# Mutating an antibody Fv against a Phyllostomus CEACAM21-like protein

The target is carcinoembryonic antigen-related cell adhesion molecule 21-like, from Phyllostomus.

Target sequence, possibly a single domain: MEDAGTYTVVAHFPNSEREIGFGQLDVYEHLRVPVLIASSYGVIENEEDVVLTCYTNGLSVQWLFNGMNLQFTNRMKLSWNSRRLTIDPVKREDAGVYKCKISNPMMWVESRPLELHVLY

Starting Fv, numbered sequentially along each chain: VH: QVQLVQSGSELKKPGASVRISCKASGYTSTHYVMNWVRQAPGQGLEWMGWIISVLDQPTYAQAFTGRFVFSLDTSVNTAYLQINSLEAGDTAVYYCARSDFPSPYPKEYWGQGTLVTVSS VL: QSALTQPPSASGSPGQSVTISCTGTSSNIGYNDDVSWYQQHPGSAPKLIIYEDKPAHSGVPDRFSGSKSGNTASLTVSGLQAEDEADYYCSSETSDGKYVFGGGTKLTVL

Predicted starting complex, target first:
């Protein structure tokens, strides 16, 4: 554990069907809201790429598009342990609302929405 | 281009504290990661940790918890490394290294290094 | 003890190729994180030369290349030149969200 940061301690009992009397104590850092930033908020179809960066110390980054899990295409690449999404080139169907979501076994948080506009 | 200029070398006695500054000049982004890297004389590079600007949240390598404190003063585009209760083993060159991630290419900038010498 | 193992030294003659290995575990290099390589000349700060197995920026000669297989990454310097004499470090993000350097390799150009 670091000396800094916010921690949440959660006790849970794996295999609740067993009456053995011991539980597992897990310590999870309290998740902070990630910050989602784009290299550009309006891009030209077929001519430009875009980079979305999810700034977080969280480890389990998921990408949302229009409220649903992002469906990855062959134009998309993840890097920086899934914190960075590159779309190259951008297509009109990529326009919409993006979020990044981080989670641990006990909680999850989402970034504020980011709207990407595509000009065609 | 961004330039990182670090404060000058320091000669300290055991038990003292030192604060190293790392000032960014030129075009600067508000969304970056500042790393701190130690190199003891004749030795290799050792990652000390990082601080994510928009979260103002440090992550420390295990060996650097306790006596080492990262901070940011965004009003003057400066990052700080504080080392408390200096020991002879803290003698090293300390580098700041900044990564800007909204670009598809890695943009990484290094300070010139600050020599801290701890001797009685 | 470095988390990433590099040979302490390597050497080659001008014009030859040299490969520097970097061996880690499934928790760092094998975690599918890209490996970075740094070059450091004496008295200077390190410079990032390889990111995602390619030259990190246009100032890095194409004769520098990276590769990765399983838990081992490699830096290859082809067409070796005198100015390539330097220390080289691999690096990787770890599965716990931290970062590690290799122990470094001193490359000598004979």

All structures and binding effects described here are predicted by computation, and none has been measured.

## 1. Heavy-chain I52N/P102A

What happens when heavy-chain I52N/P102A alters CDR-H2 and CDR-H3 together? The mutant ranks far worse than the starting design, our first reference, and cannot be placed reliably on the target. Heavy-chain I52 rests against target Y55, whereas heavy-chain P102 only grazes target S39. A polar asparagine may be a poor partner for the tyrosine ring, though losing proline could also loosen CDR-H3.

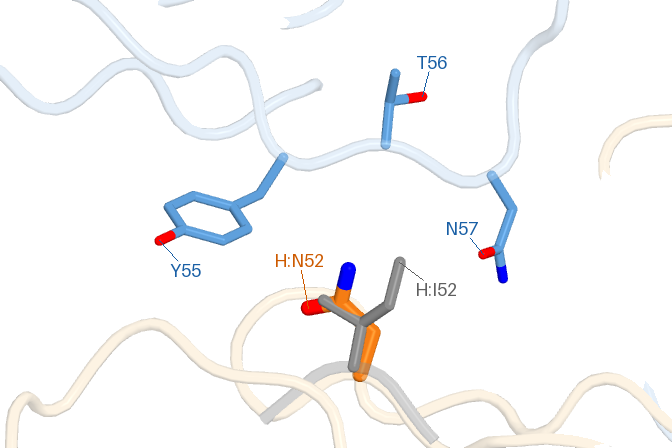
Heavy-chain I52N overlaid on the reference pose, with the old side chain gray, the new one orange, and target Y55, T56 and N57 blue. Here and below, any dashes link polar atoms that lie close in one sampled model; only those that persist from model to model count as bonds in the text.

## 2. Heavy-chain L55I, light-chain G97L

How does heavy-chain L55I fare with light-chain G97L? The pair comes out behind in the prediction. Heavy-chain I55 keeps the leucine's contact with target T56 and adds a backbone hydrogen bond to target R32. Light-chain G97 only skims target L59, while leucine reaches target N57, G58, L59, N81 and R83. These gains do not explain the result; perhaps the added bulk or altered branching strains a loop.

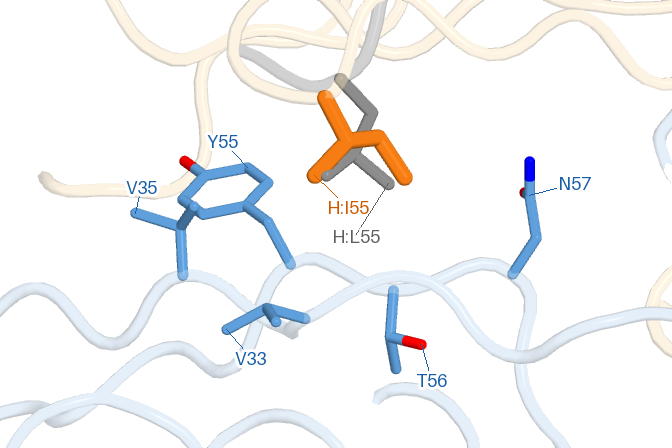
Heavy-chain L55I near target V35, Y55 and T56.

## 3. Heavy-chain I52V, light-chain E93K

What would you expect from heavy-chain I52V with light-chain E93K? Predicted binding is greatly reduced, and no dependable arrangement emerges. Light-chain E93 forms a salt bridge with target R83 in the reference, so lysine probably turns attraction into repulsion. The shorter valine may also cover target Y55 less well than isoleucine.

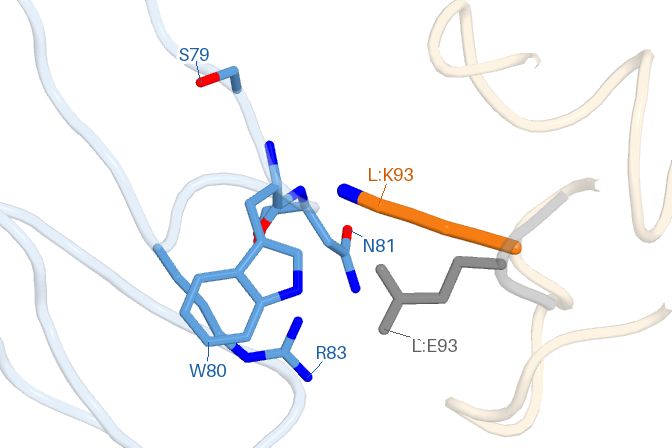
Light-chain E93K overlaid on the reference pose, beside target W80, N81 and R83.

## 4. Heavy-chain V33P, light-chain D96H

Where do heavy-chain V33P and light-chain D96H take the design? It scores far below the reference, with its placement uncertain. Heavy-chain V33 lies against target W80, and proline could distort CDR-H1 at that hydrophobic contact. Light-chain D96 hardly meets target L59, but its replacement may contribute too.

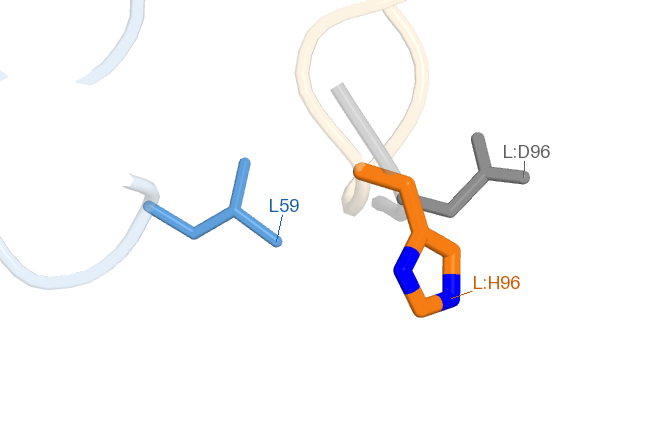
Light-chain D96H overlaid on the reference pose, near target L59.

## 5. Heavy-chain S103T, light-chain S95N

Does replacing two serines, through heavy-chain S103T and light-chain S95N, make a difference? The modelled interface improves, and this mutant becomes the reference. Heavy-chain S103 only brushes target V51 and R84, whereas threonine makes a backbone hydrogen bond to that arginine. Its branched side chain may favor a suitable backbone shape.

Light-chain N95, like the serine before it, just reaches target L59. Elsewhere, heavy-chain T65 meets target E2 and light-chain E93 gains a hydrogen bond to target N81, while heavy-chain Q57 loses its bond to target E29. Either mutation could be behind the gain.

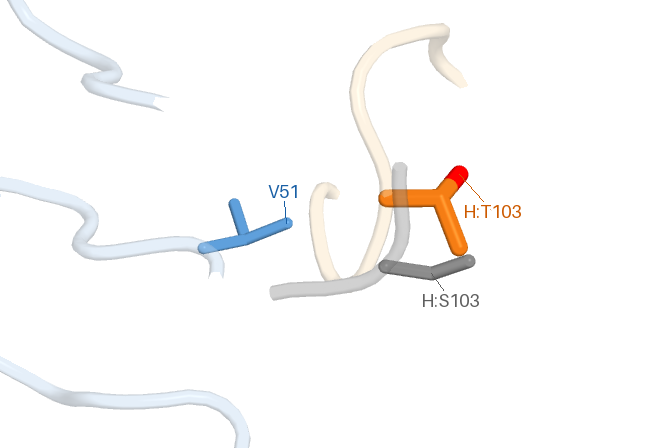
Heavy-chain S103T beside target V51.

## 6. Heavy-chain L55M/P58L, light-chain Y51F

What follows from heavy-chain L55M/P58L with light-chain Y51F? The modelled interface deteriorates sharply, leaving no trustworthy pose. In the reference, heavy-chain L55 sits against target T56, heavy-chain P58 has no lasting contact, and light-chain Y51 grazes target W80 and R84. Such modest contacts explain little, so a change in loop shape is one possibility.

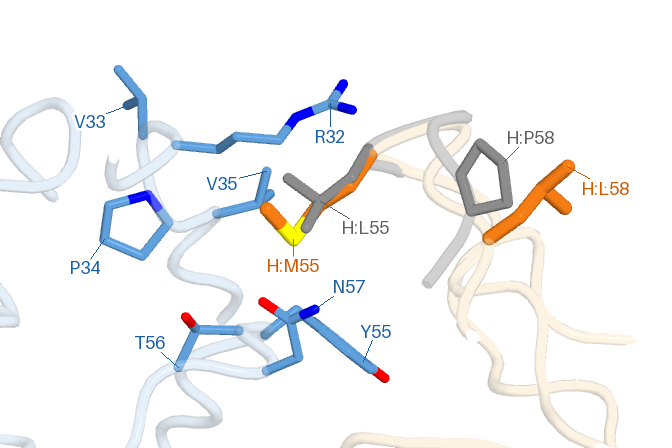
Heavy-chain L55M/P58L with target R32, V35, T56 and N57.

## 7. Heavy-chain V54P/L55G

How does the design respond to heavy-chain V54P/L55G? It falls far behind in the prediction and finds no convincing position. Heavy-chain V54 nestles against target V35 and Y55, with heavy-chain L55 against target T56. Glycine removes a side chain and proline constrains the backbone, which together probably dismantle this hydrophobic tip of CDR-H2.

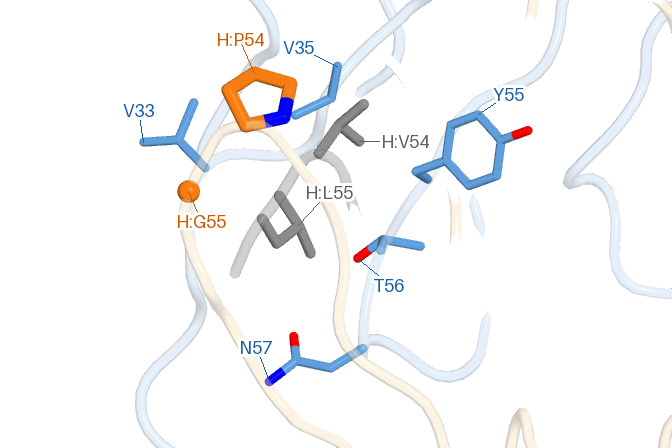
Heavy-chain V54P/L55G near target V35, Y55 and T56.

## 8. Heavy-chain Y32T, light-chain E93Q

What about heavy-chain Y32T together with light-chain E93Q? This mutant ranks worse. Light-chain E93 has a salt bridge to target R83 and a hydrogen bond to target N81; neutral glutamine simply leans on target W80 and N81. Heavy-chain position 32 loses its faint contact with target Y55, and heavy-chain T65 leaves target E2. The missing charge is a plausible cause, though it is not tested alone.

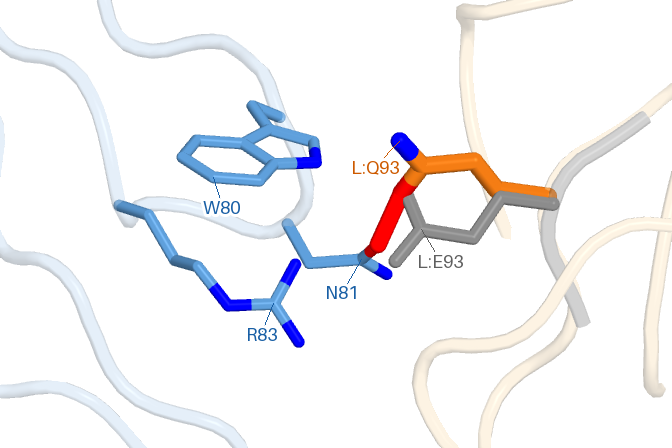
Light-chain E93Q beside target W80, N81 and R83, with the reference overlaid on the mutant's pose.

## 9. Heavy-chain L55V, light-chain Y31V

Which way do heavy-chain L55V and light-chain Y31V move the prediction? The mutant scores far below the reference and has no well-defined placement. Valine may be too short to reach target T56 as heavy-chain L55 does, or to keep the glancing contact of light-chain Y31 with target N81. Those contacts alone hardly account for so large a drop.

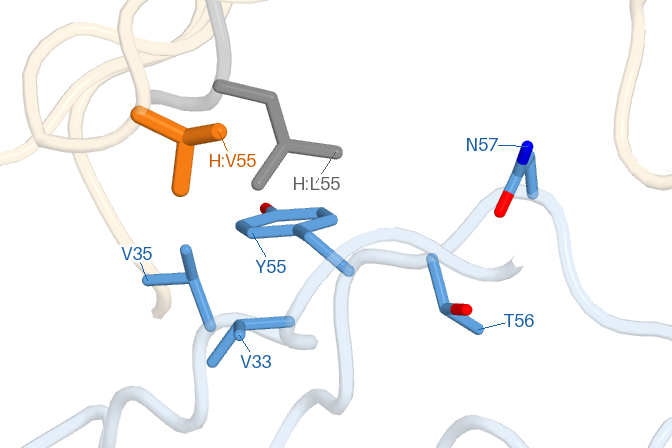
Heavy-chain L55V near target V35, Y55 and T56.

## 10. Heavy-chain Q57D/P102L/P106Y

What does heavy-chain Q57D/P102L/P106Y do? It comes out ahead in the prediction, and all three mutations enter the reference. Heavy-chain Q57 touches and hydrogen-bonds to target R32; aspartate offers that positive side chain a salt bridge and also hydrogen-bonds to target N57, including through backbone.

Where heavy-chain P102 scarcely reaches target S39, leucine spreads over target I37, A38 and S39, a partly hydrophobic patch. Heavy-chain Y106 adds only a light touch on target R84, where proline had no steady contact. The aspartate and leucine look the likeliest contributors, but their effects are not separated.

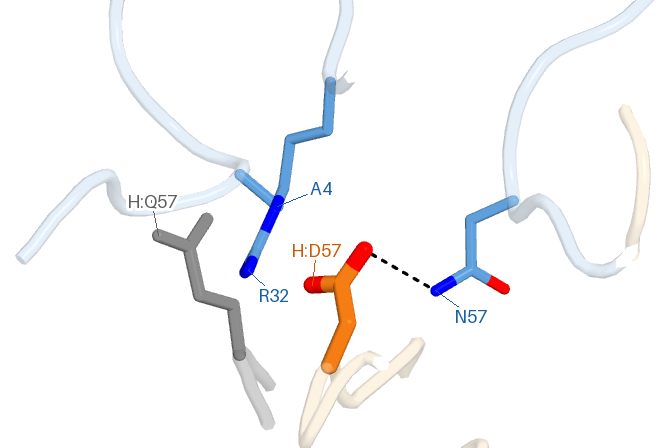
Heavy-chain Q57D with target A4, R32 and N57.

## 11. Heavy-chain L102F, light-chain Y51T/E52D

How does heavy-chain L102F with light-chain Y51T/E52D compare? Predicted binding is much reduced, and the pose becomes unreliable. Phenylalanine may be too bulky for the leucine's place on target I37, A38 and S39. Shortening light-chain E52 could break its salt bridge with target K77. Light-chain Y51 only skims target S79 and R84, but as a framework residue it may support nearby loops.

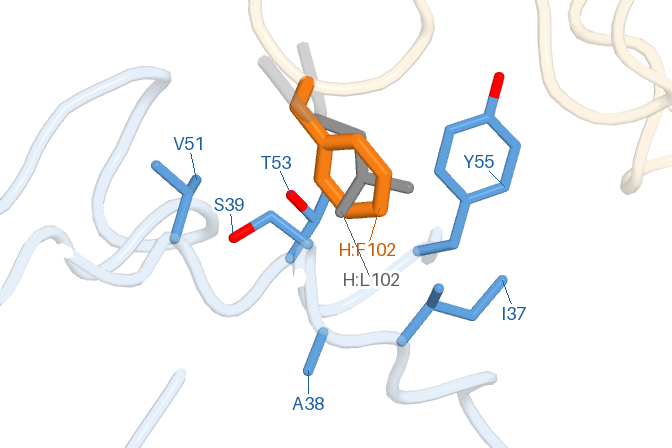
Heavy-chain L102F beside target I37, A38 and S39.

## 12. Heavy-chain I52D/F101P

What is your guess for heavy-chain I52D/F101P? It ranks far worse, without a credible docked arrangement. Aspartate would put a charge where heavy-chain I52 covers target Y55 and T56. Heavy-chain F101 lies on target W80 and makes backbone hydrogen bonds to target T53 and R84. Proline lacks both an aromatic ring and a backbone NH, so it could disturb either interaction.

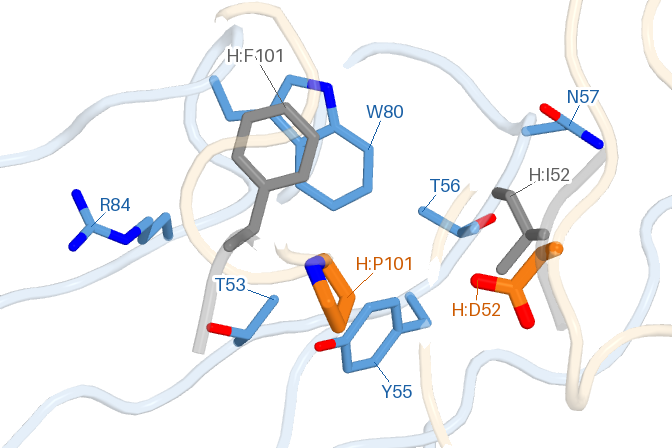
Heavy-chain I52D/F101P overlaid on the reference pose, with target T53, Y55, W80 and R84.

## 13. Heavy-chain I52A/P58E

And if the mutations are heavy-chain I52A/P58E? The modelled interface deteriorates severely, and the new contacts cannot be read with confidence. Alanine probably leaves a gap where isoleucine meets target Y55 and T56. Heavy-chain P58 only brushes target A4 and N57, but glutamate adds a charge and releases a backbone restraint.

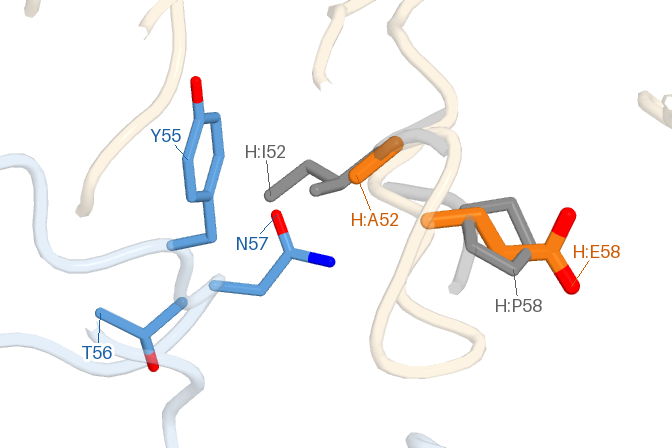
Heavy-chain I52A/P58E overlaid on the reference pose, near target Y55, T56 and N57.

## 14. Heavy-chain P58I/F101R/T103S

Where does heavy-chain P58I/F101R/T103S land? It scores far below the reference, with no secure pose. Arginine replaces the ring resting on target W80 and would bring a positive charge near target R84. Serine may give up the threonine's backbone bond to target R84, while isoleucine replaces a proline at the fringe of target A4 and N57. Any of these could contribute.

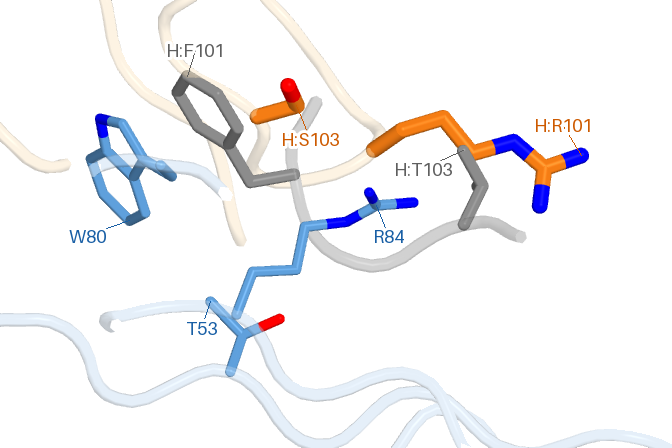
Heavy-chain F101R/T103S overlaid on the reference pose, with target T53, W80 and R84.

## 15. Heavy-chain S99A/Y105K

What comes of heavy-chain S99A/Y105K in CDR-H3? Predicted binding is improved, making this the new reference. Heavy-chain position 99 has no steady target contact before or after, and heavy-chain position 105 only grazes target R84 as either tyrosine or lysine. The contacts do not explain the gain, which may arise within the loop itself.

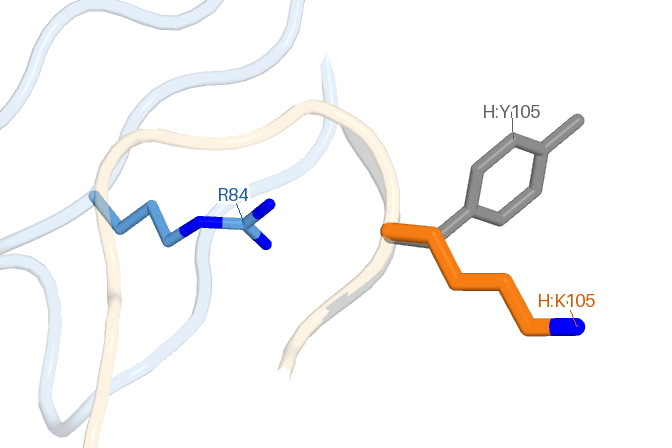
Heavy-chain Y105K near target R84.

## 16. Heavy-chain W50F, light-chain Y31I

How do heavy-chain W50F and light-chain Y31I perform together? They rank worse than the reference. Heavy-chain W50 rests on target W80 and hydrogen-bonds to target N57, whereas the smaller phenylalanine, lacking a ring NH, merely skims that asparagine. Light-chain Y31 by now sits against target N81 and hydrogen-bonds to it; isoleucine holds no lasting contact. Both sites appear to suit an aromatic side chain with a polar group.

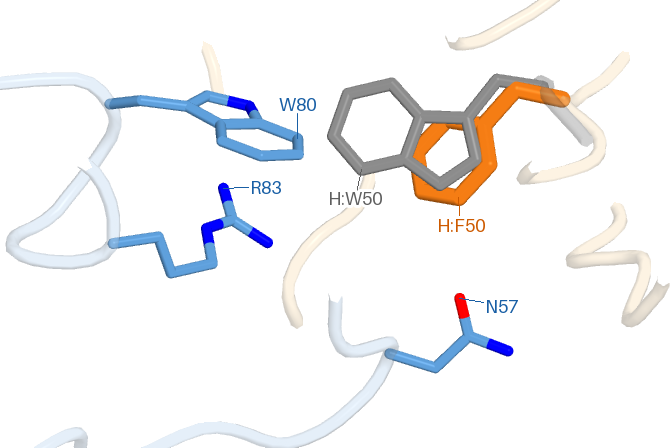
Heavy-chain W50F with target N57, W80 and R83.

## 17. Heavy-chain W50Y/F101L/Y106F

What is the effect of heavy-chain W50Y/F101L/Y106F? The mutant comes out behind in the prediction. Heavy-chain Y50 trades the tryptophan's contacts with target N57 and W80 for a hydrogen bond to target R83. Heavy-chain L101 retains the contacts with target T53, W80 and R84, and heavy-chain F106 loses a faint touch on target R84.

Heavy-chain I52, L55 and P104 gain contacts with target W80, R32 and D49, respectively, but these apparently do not compensate. Loss of the tryptophan, shared with the previous mutant, is a reasonable suspect.

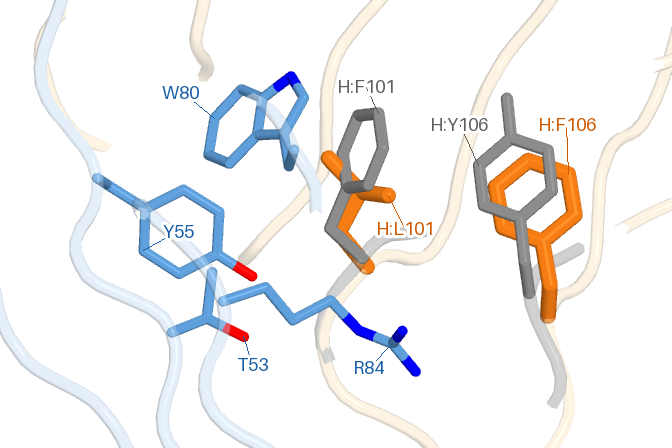
Heavy-chain F101L/Y106F with target T53, Y55, W80 and R84.

## What the predictions favor

The best design is mutant 15, which ranks far better than the start and has a confidently predicted interface. It carries heavy-chain Q57D/S99A/P102L/S103T/Y105K/P106Y and light-chain S95N.

Its sequence: VH: QVQLVQSGSELKKPGASVRISCKASGYTSTHYVMNWVRQAPGQGLEWMGWIISVLDDPTYAQAFTGRFVFSLDTSVNTAYLQINSLEAGDTAVYYCARADFLTPKYKEYWGQGTLVTVSS VL: QSALTQPPSASGSPGQSVTISCTGTSSNIGYNDDVSWYQQHPGSAPKLIIYEDKPAHSGVPDRFSGSKSGNTASLTVSGLQAEDEADYYCSSETNDGKYVFGGGTKLTVL

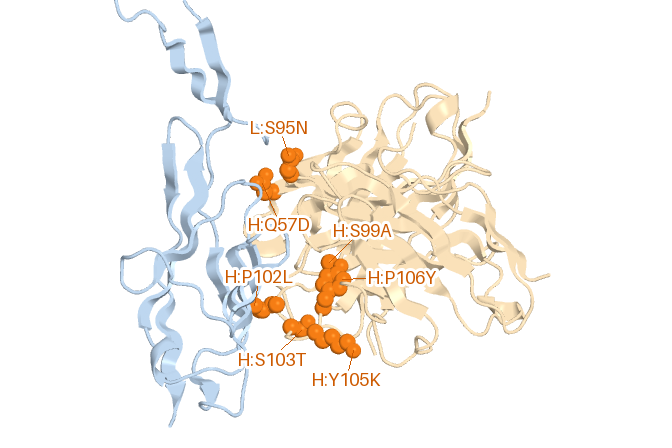
The whole final complex, with the target pale blue, the binder pale orange and side chains that differ from the start as orange spheres.

Every mutant combines mutations, so preferences at single positions remain inferences. The predictions favor hydrophobic and aromatic cover for target Y55 and W80. Heavy-chain H31, I52 and V54 surround the tyrosine, while heavy-chain V33, W50 and F101 meet the tryptophan. Leucine suits the flanks, with heavy-chain L55 on target V35 and T56, and heavy-chain L102 on target I37 to S39.

Around this core, they favor acidic partners for basic residues: heavy-chain D57 for target R32 and light-chain E52 for target K77. Glutamate also appears preferable at light-chain position 93, although its early salt bridge to target R83 gives way to contact with target N81 in the final model. Hydrogen bonds complete the fit, from heavy-chain W50, D57 and T59 to target N57, from light-chain Y31 to target N81, and through backbone between CDR-H3 and target T53 and R84.

The predictions disfavor combinations that shrink heavy-chain I52 or make it polar, replace heavy-chain W50, L55, P58 or F101, introduce proline at contact sites, or alter light-chain Y31, Y51, E52 or E93. Extra contacts alone do not ensure a better rank. The favored designs keep the hydrophobic core intact and add complementary chemistry around its edge.